Student: How does an antibody grip a site that mixes greasy side chains with acidic ones? The target is a transcriptional regulator from Actinomycetes: MNTYTARATREENWWTITVDEVPGLFTQAKRLDQIPSMVRDALTLFPEVETNPDQAQINVIPDPTYADKAAMVIKLQHASQAAQEKATAAAHATAKDFYHSGLTYRDIGKLLEVSFQHAQKLASTS

The starting Fv is: VH: QVQLQESGPGLVAPSQSLSITCTVSGFSLPSFYINWVRQPPGKGLEWLGMILFGGFAFYNSALKSRLSISKDNSKSQVFLKMNSLHTDDTARYYCARPSRLALAYWGQGTTVTVSS VL: DIVLTQSPASLSASVGETVTITCRASGNIRKYLAWYQQKQGKSPQLLVYYASKLADGVPSRFSGSGSGTQYSLKINSLQPDDFGSYYCQHSYTRQWTFGGGTKLEIK

Computed backbone of the complex, before any changes:
């Protein structure tokens, strides 16, 4: 089973594709998800390189311009999700402590800047 | 039997456009690249470009602004268009199909003369 | 763009001799090189692909070799039918190019 590295570059409303392991192979696709099938189809023209194109594994690498910007957004999204989880855990622990100290749900909501219904939910769940 | 045949205008005036048709048979056009190559009288071969399976084309970088390659799979035809002709564009024009990244099948070529 | 430099530009030889034509690439083309024969008034015909593999129907007296930037076509025991022009061509990048050609004349 052979693995191929397909590099996609944006040109004139197409993704144009080169394959590192087969320098002379060129193909195109409208969408990134079509690239593996397009590369496998092109490999049928290279029987000396690949005897079993349908089984070829295709690793798609988009142009760094797009890939790097997308990775930055994903990193920020993961950081936001982690921060939200930490805040939720802190809110739960604090609401529970305040309730056991004798505060009403309305006071807990005021202090945590949430509704009294949300404060009740935070203080009563494990 | 793989066959390619070029058909062109013969004589064209400078500054006009050239259109050449390559008609193919003996293979499925959508499954192969098709290349265009020209040869001025007494000179060597010059690659012009190629059209990929889905219709995207690569061009000789020196000529790209004047070239257009397209195809009609239903008619088994590939088209070369060149704008803004000069007398230096006088040549025999070939279409060719690669096998294993080498031009294994050639048409007989068609001569285009660019002259006043 | 990768430039192919062929040498010699012209060559005369007798029937039965062995000749070698060279093709130098300006960058590594990893054996993505083909050789063509063109007789006057005819279309080019493929002789060799992938530097050293003979196309179907080509006599075994033709052989190609090379790697990297240096390639050659060897013709053993020249026949009268071997005269004409010979071209190398690379397909390593999306910009295919031909060498300048070698004219072989048989004495």
């Amino acid at each position: 089973m052979n693995t191929y590295t397909a590099r996609a570059t944006r040109e004139e409303n197409w993704w144009t594709i080169t394959v590192d392991e087969v320098p002379g192979l060129f193909t195109q696709a409208k969408r990134l998800d079509q690239i593996p099938s397009m590369v496998r189809d092109a490999l049928t023209l290279f029987p000396e390189v690949e005897t079993n194109p349908d089984q070829a594994q295709i690793n798609v690498i988009p142009d760094p311009t797009y890939a790097d910007k997308a990775a930055m957004v994903i990193k920020l999204q993961h950081a936001s999700q982690a921060a939200q989880e930490k805040a939720t855990a802190a809110a739960h622990a604090t609401a529970k402590d305040f309730y056991h100290s004798g505060l009403t749900y309305r006071d807990i909501g005021k202090l945590l800047e949430v509704s009294f219904q949300h404060a009740q939910k935070l203080a009563s769940t494990s | 039997q793989v066959q390619l045949q070029e058909s062109g205008p013969g004589l064209v005036a400078p500054s006009q456009s050239l259109s050449i048709t390559c008609t193919v048979s003996g293979f499925s056009l959508p499954s192969f690249y098709i290349n265009w190559v020209r040869q001025p009288p007494g000179k060597g071969l010059e690659w012009l470009g190629m059209i990929l399976f889905g219709g995207f084309a690569f061009y000789n970088s020196a000529l790209k602004s004047r070239l257009s390659i397209s195809k009609d799979n239903s008619k088994s035809q590939v088209f070369l268009k060149m704008n803004s002709l000069h007398t230096d564009d006088t040549a025999r024009y070939y279409c060719a199909r690669p096998s294993r990244l080498a031009l294994a099948y050639w048409g007989q070529g068609t001569t285009v003369t660019v002259s006043s | 763009d990768i430039v192919l430099t062929q040498s010699p530009a012209s060559l005369s030889a007798s029937v039965g001799e062995t000749v070698t034509i060279t093709c130098r690439a300006s960058g590594n083309i990893r054996k993505y090189l083909a050789w063509y024969q063109q007789k006057q008034g005819k279309s080019p015909q493929l002789l060799v692909y992938y530097a050293s593999k003979l196309a179907d129907g080509v006599p075994s007296r033709f052989s190609g070799s090379g790697s990297g930037t240096q390639y050659s076509l060897k013709i053993n025991s020249l026949q009268p039918d071997d005269f004409g022009s010979y071209y190398c061509q690379h397909s390593y990048t999306r910009q295919w190019t031909f060498g300048g050609g070698t004219k072989l004349e048989i004495k």

Tutor: It has to cover nonpolar groups such as F26, L45 and F46 while accommodating the charges of E11, D41 and E48. Every structure and outcome here comes from prediction, with no binding measured. H: and L: mark the binder's heavy and light chains, each numbered sequentially; unprefixed residues are the target's.

Student: H:Y33 hydrogen-bonds to the backbone of F26. Is H:Y33N a gain-of-affinity substitution?

Tutor: No, predicted affinity is about unchanged, so the parent sequence stays. Asparagine makes no steady contact, and H:F53 loses L45. The hydrogen bond seems dispensable here.

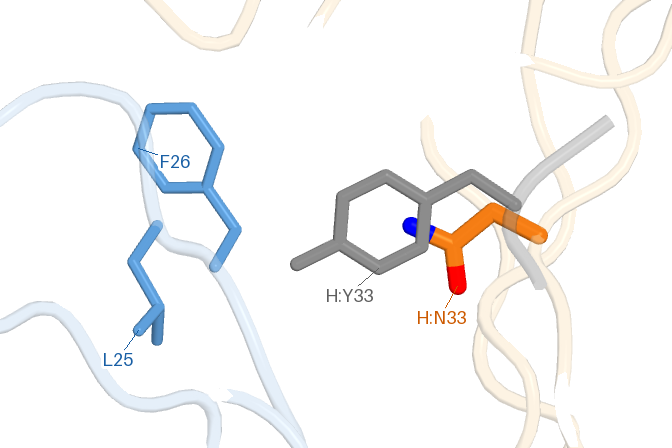
H:Y33N near L25 and F26, with the old side chain gray, the new one orange and target residues blue. The close-ups each come from a single predicted structure, whose polar contacts are dashed; only those that persist from model to model count as bonds in the text.

Student: L:Y32 rests against P23 and G24. Is L:Y32W bad news for binding?

Tutor: Yes, it's predicted to be bad news. The complex has no reliable pose, perhaps because the larger indole fits poorly against this loop.

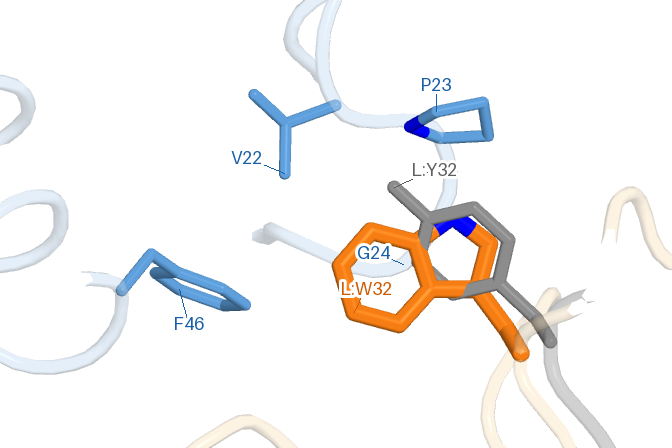
L:Y32W near V22, P23, G24 and F46.

Student: H:L52 lies across F26, T27 and Q28. Is H:L52K favourable or unfavourable?

Tutor: Strongly unfavourable in the prediction, with no dependable binding geometry. Lysine probably brings a charge into a covered spot that has no partner for it.

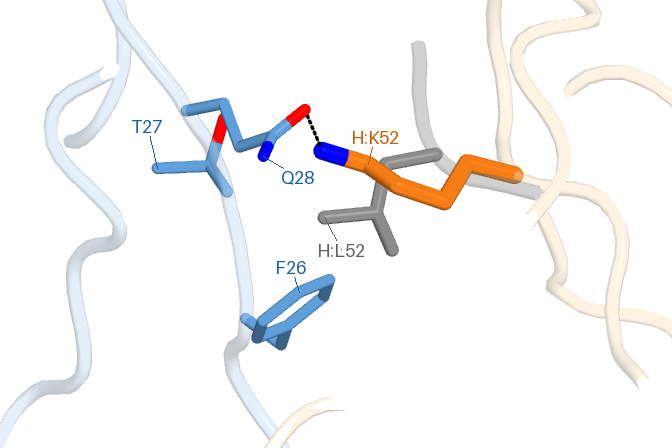
H:L52K beside F26, T27 and Q28.

Student: L:T93 only grazes F26. Does L:T93Q gain affinity?

Tutor: No, it reduces predicted affinity, and the docking becomes uncertain. So faint a contact doesn't explain that; branched threonine may help shape CDR-L3.

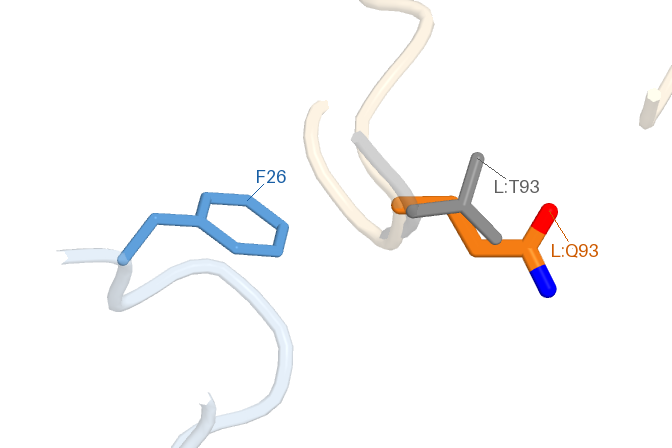
L:T93Q near F26.

Student: L:R30 leans on P23. Is reversing its charge with L:R30D bad news?

Tutor: No, it's good news for predicted binding, and this becomes the parent sequence. Aspartate has no steady target contact; elsewhere H:Y33 gains L45 and H:L52 loses F26. The benefit may be an indirect repositioning, but the contacts leave the cause unclear.

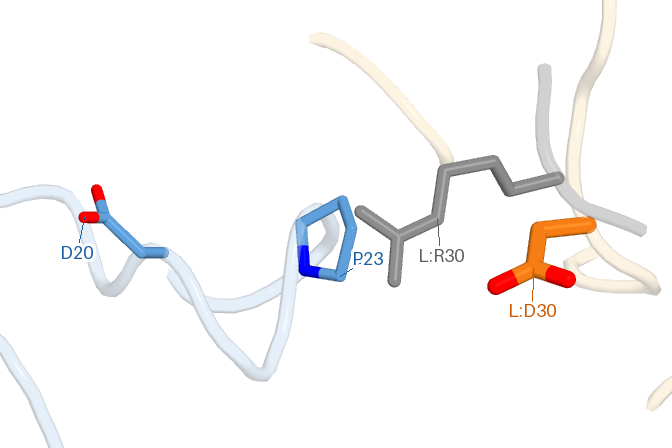
L:R30D near D20 and P23.

Student: H:G54 brushes W14 and Q28. Which way does H:G54P go?

Tutor: It is predicted to be very unfavourable, and no convincing pose emerges. Proline restricts the backbone and lacks an amide hydrogen, either of which could upset this CDR-H2 turn.

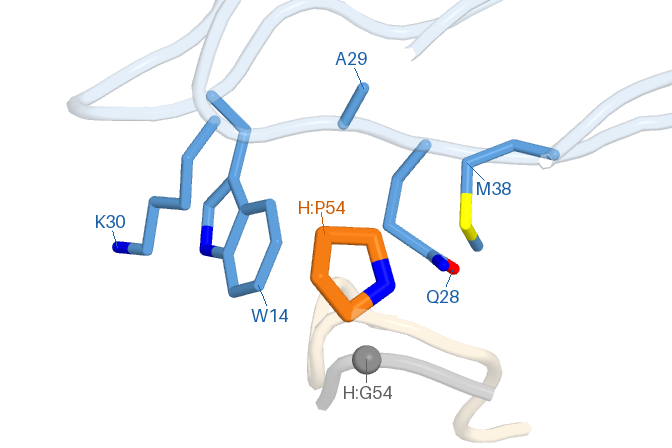
H:G54P laid onto the earlier design's pose, near W14, Q28 and M38.

Student: H:Y33 now touches L45 as well as bonding to the F26 backbone. Does H:Y33F improve affinity?

Tutor: No, computed affinity falls sharply, and the binder has no trustworthy placement. Losing the hydroxyl can't be the whole story, since asparagine also gave up the bond and was tolerated, albeit in an earlier parent sequence. Perhaps a wholly nonpolar ring sits badly beside the target's backbone.

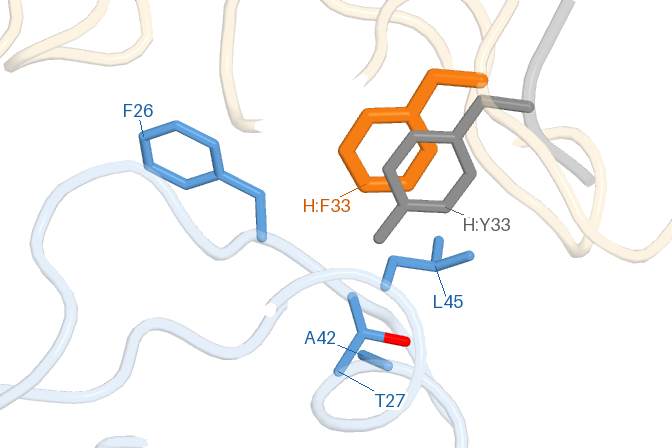
H:Y33F among F26, T27, A42 and L45.

Student: H:L101 contacts G24 and F46. Is H:L101A bad news?

Tutor: No, the prediction improves, and the mutation is carried forward. Alanine keeps F46 and lets go of G24, while the H:G54 backbone gains a hydrogen bond to Q28 and L:Y50 reaches E48. Less bulk may let the surfaces settle together.

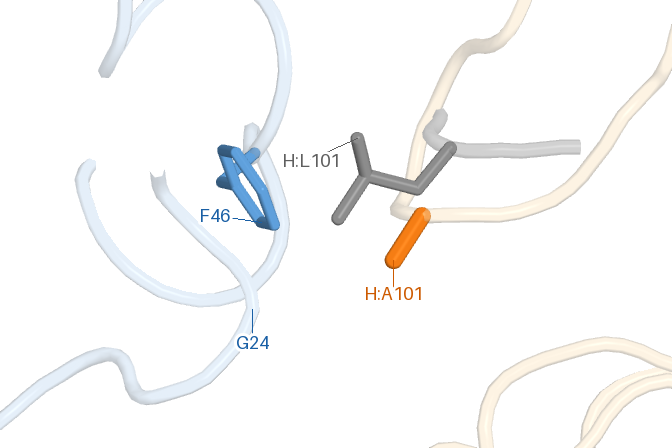
H:L101A beside G24 and F46.

Student: L:R94 forms a salt bridge with E11 and lies against F26. Is L:R94Y favourable?

Tutor: It is heavily unfavourable as modelled, leaving the pose in doubt. Tyrosine might cover F26, but it cannot balance the charge of E11.

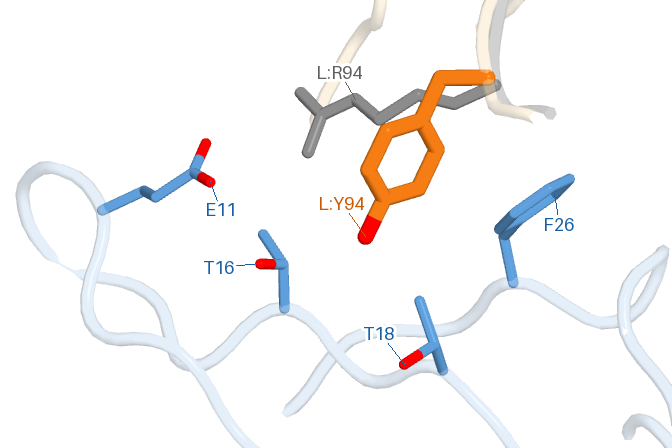
L:R94Y near E11, T16, T18 and F26.

Student: H:F32 sits against L45. Does H:F32Y raise affinity?

Tutor: No, expected affinity is much the same, so phenylalanine stays. Tyrosine still meets L45, although H:Y33 loses that contact. The shared ring presumably does the work.

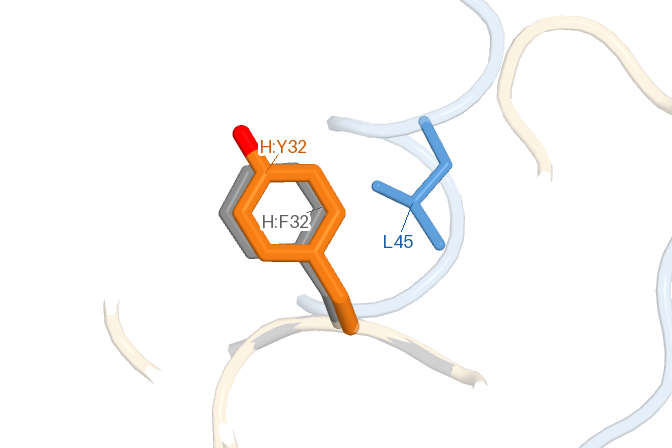
H:F32Y beside L45.

Student: Back to L:Y32, on P23 and G24. Is L:Y32P bad news?

Tutor: Neither good nor bad in the prediction, and it isn't kept. Proline holds P23 but not G24, and L:Y50 picks up F46. This position seems to tolerate shrinking better than enlargement.

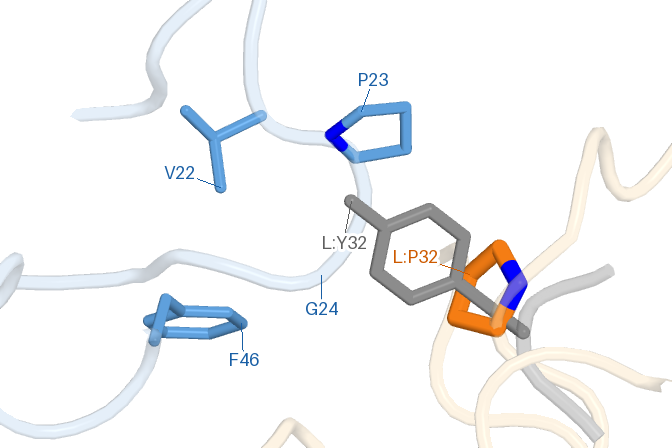
L:Y32P near V22, P23, G24 and F46.

Student: H:F53 nestles against M38, D41, A42 and L45, and its backbone bonds to Q28. Is H:F53K favourable or unfavourable?

Tutor: Markedly unfavourable for predicted binding. Lysine makes a salt bridge with D41, and the H:G55 backbone bonds to Q28, but the ring's contacts vanish. H:Y33 also loses L45, and H:F56 loses Q28. One ion pair apparently cannot replace that packing on the helix.

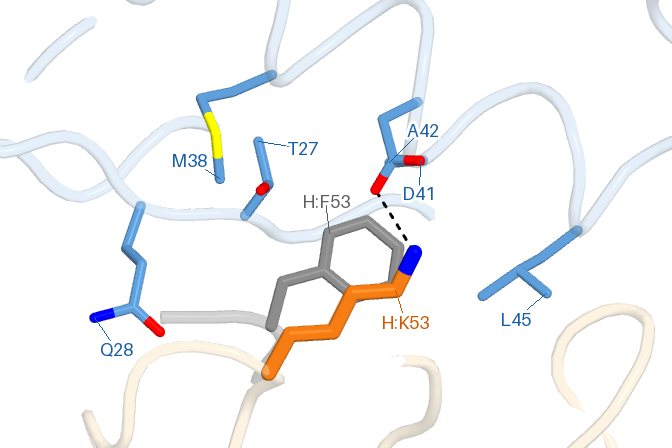
H:F53K among Q28, M38, D41, A42 and L45.

Student: Would L:R94W, replacing the arginine that meets E11 and F26, gain affinity?

Tutor: No, predicted affinity drops steeply, without a credible pose. Both aromatic replacements remove the positive charge, which suggests the salt bridge matters, though their bulk could also contribute.

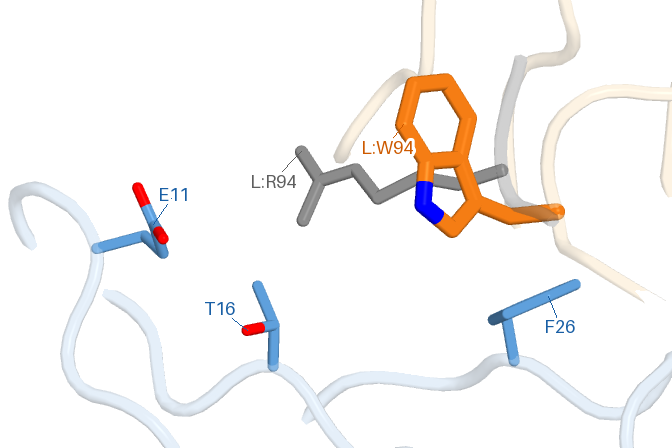
L:R94W near E11, T16 and F26.

Student: In the present parent sequence, H:L52 touches just T27 and Q28. Is H:L52K bad news here?

Tutor: Yes, very bad news for modelled binding, and again the placement is unresolved. Even without the F26 contact, the spot seems unsuited to a long, charged side chain.

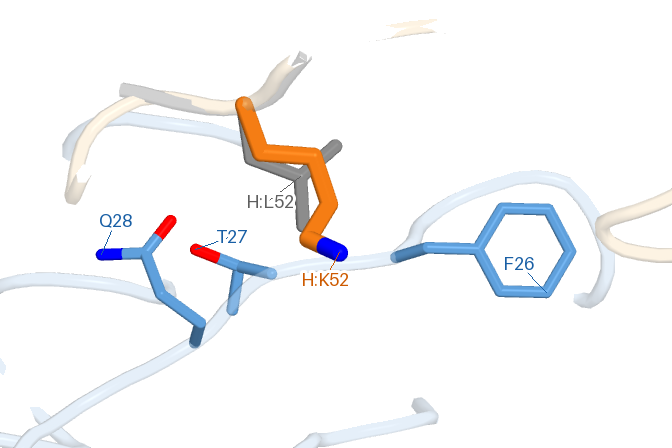
H:L52K laid onto the earlier design's pose, beside F26, T27 and Q28.

Student: L:D30 hardly reaches P23. How does L:D30Y fare?

Tutor: Unfavourably, by prediction. Tyrosine finds no lasting contact, and L:Y50 loses E48. Aspartate outranks both arginine and tyrosine, so small size or negative charge may help, for reasons the contacts don't reveal.

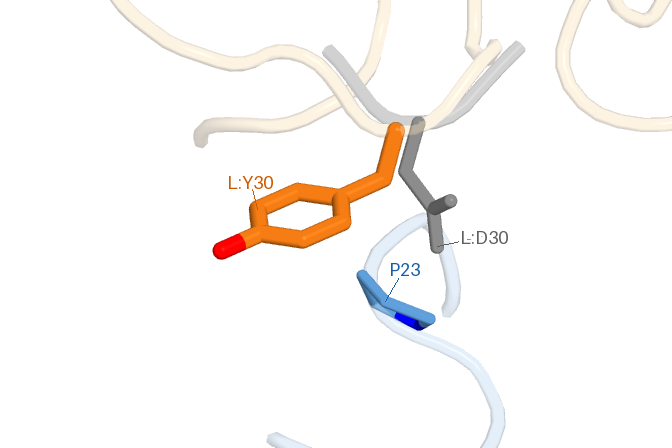
L:D30Y near P23.

Student: H:P98 has no steady contact with the target. Is H:P98F a gain-of-affinity substitution?

Tutor: Yes, predicted affinity improves, and the mutation is kept. The new ring packs against L45 and F46, probably covering nonpolar surface that proline left unused.

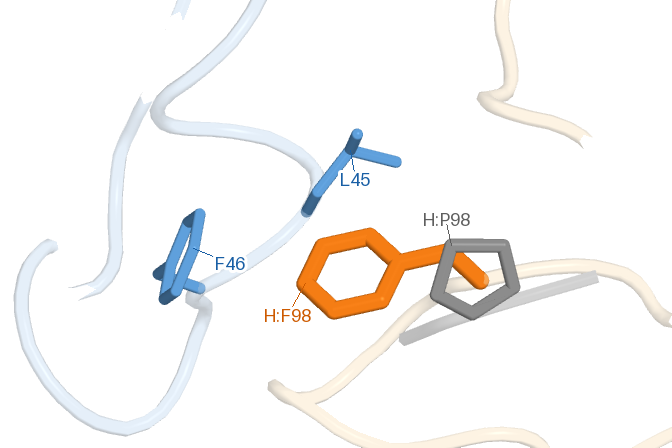
H:P98F beside L45 and F46.

Student: Which design comes out best?

Tutor: H:P98F/H:L101A/L:R30D, which is predicted to bind far better than the start, with a confidently modelled interface: VH: QVQLQESGPGLVAPSQSLSITCTVSGFSLPSFYINWVRQPPGKGLEWLGMILFGGFAFYNSALKSRLSISKDNSKSQVFLKMNSLHTDDTARYYCARFSRAALAYWGQGTTVTVSS VL: DIVLTQSPASLSASVGETVTITCRASGNIDKYLAWYQQKQGKSPQLLVYYASKLADGVPSRFSGSGSGTQYSLKINSLQPDDFGSYYCQHSYTRQWTFGGGTKLEIK

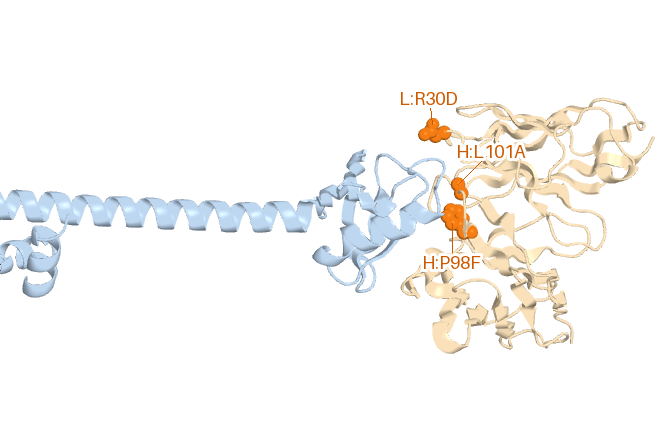
The final complex, with the target pale blue, the binder pale orange and side chains differing from the start as orange spheres.

Student: So what does this target want from a binder?

Tutor: The predictions favor aromatic rings around L45: H:F53 on the helix, H:F98 extending to F46, and phenylalanine or tyrosine at H:32. Beside them, small H:A101 does better than leucine. Along the strand containing Q28, they favor nonpolar H:L52 and flexible H:G54, with H:Y33 bonding to the F26 backbone. At the edges, they favor L:R94 paired with E11, and aspartate at L:30.

H:F56 on W14, H:F58 on F26, L:Y92 on P23 and the salt bridges from H:R100 to E48 and H:K64 to E12 also appear in the modelled interface, but no variant tests them.

The predictions argue against lysine at H:52 or H:53, proline at H:54, phenylalanine at H:33, tryptophan at L:32, glutamine at L:93, and trading L:D30 or L:R94 for an aromatic residue.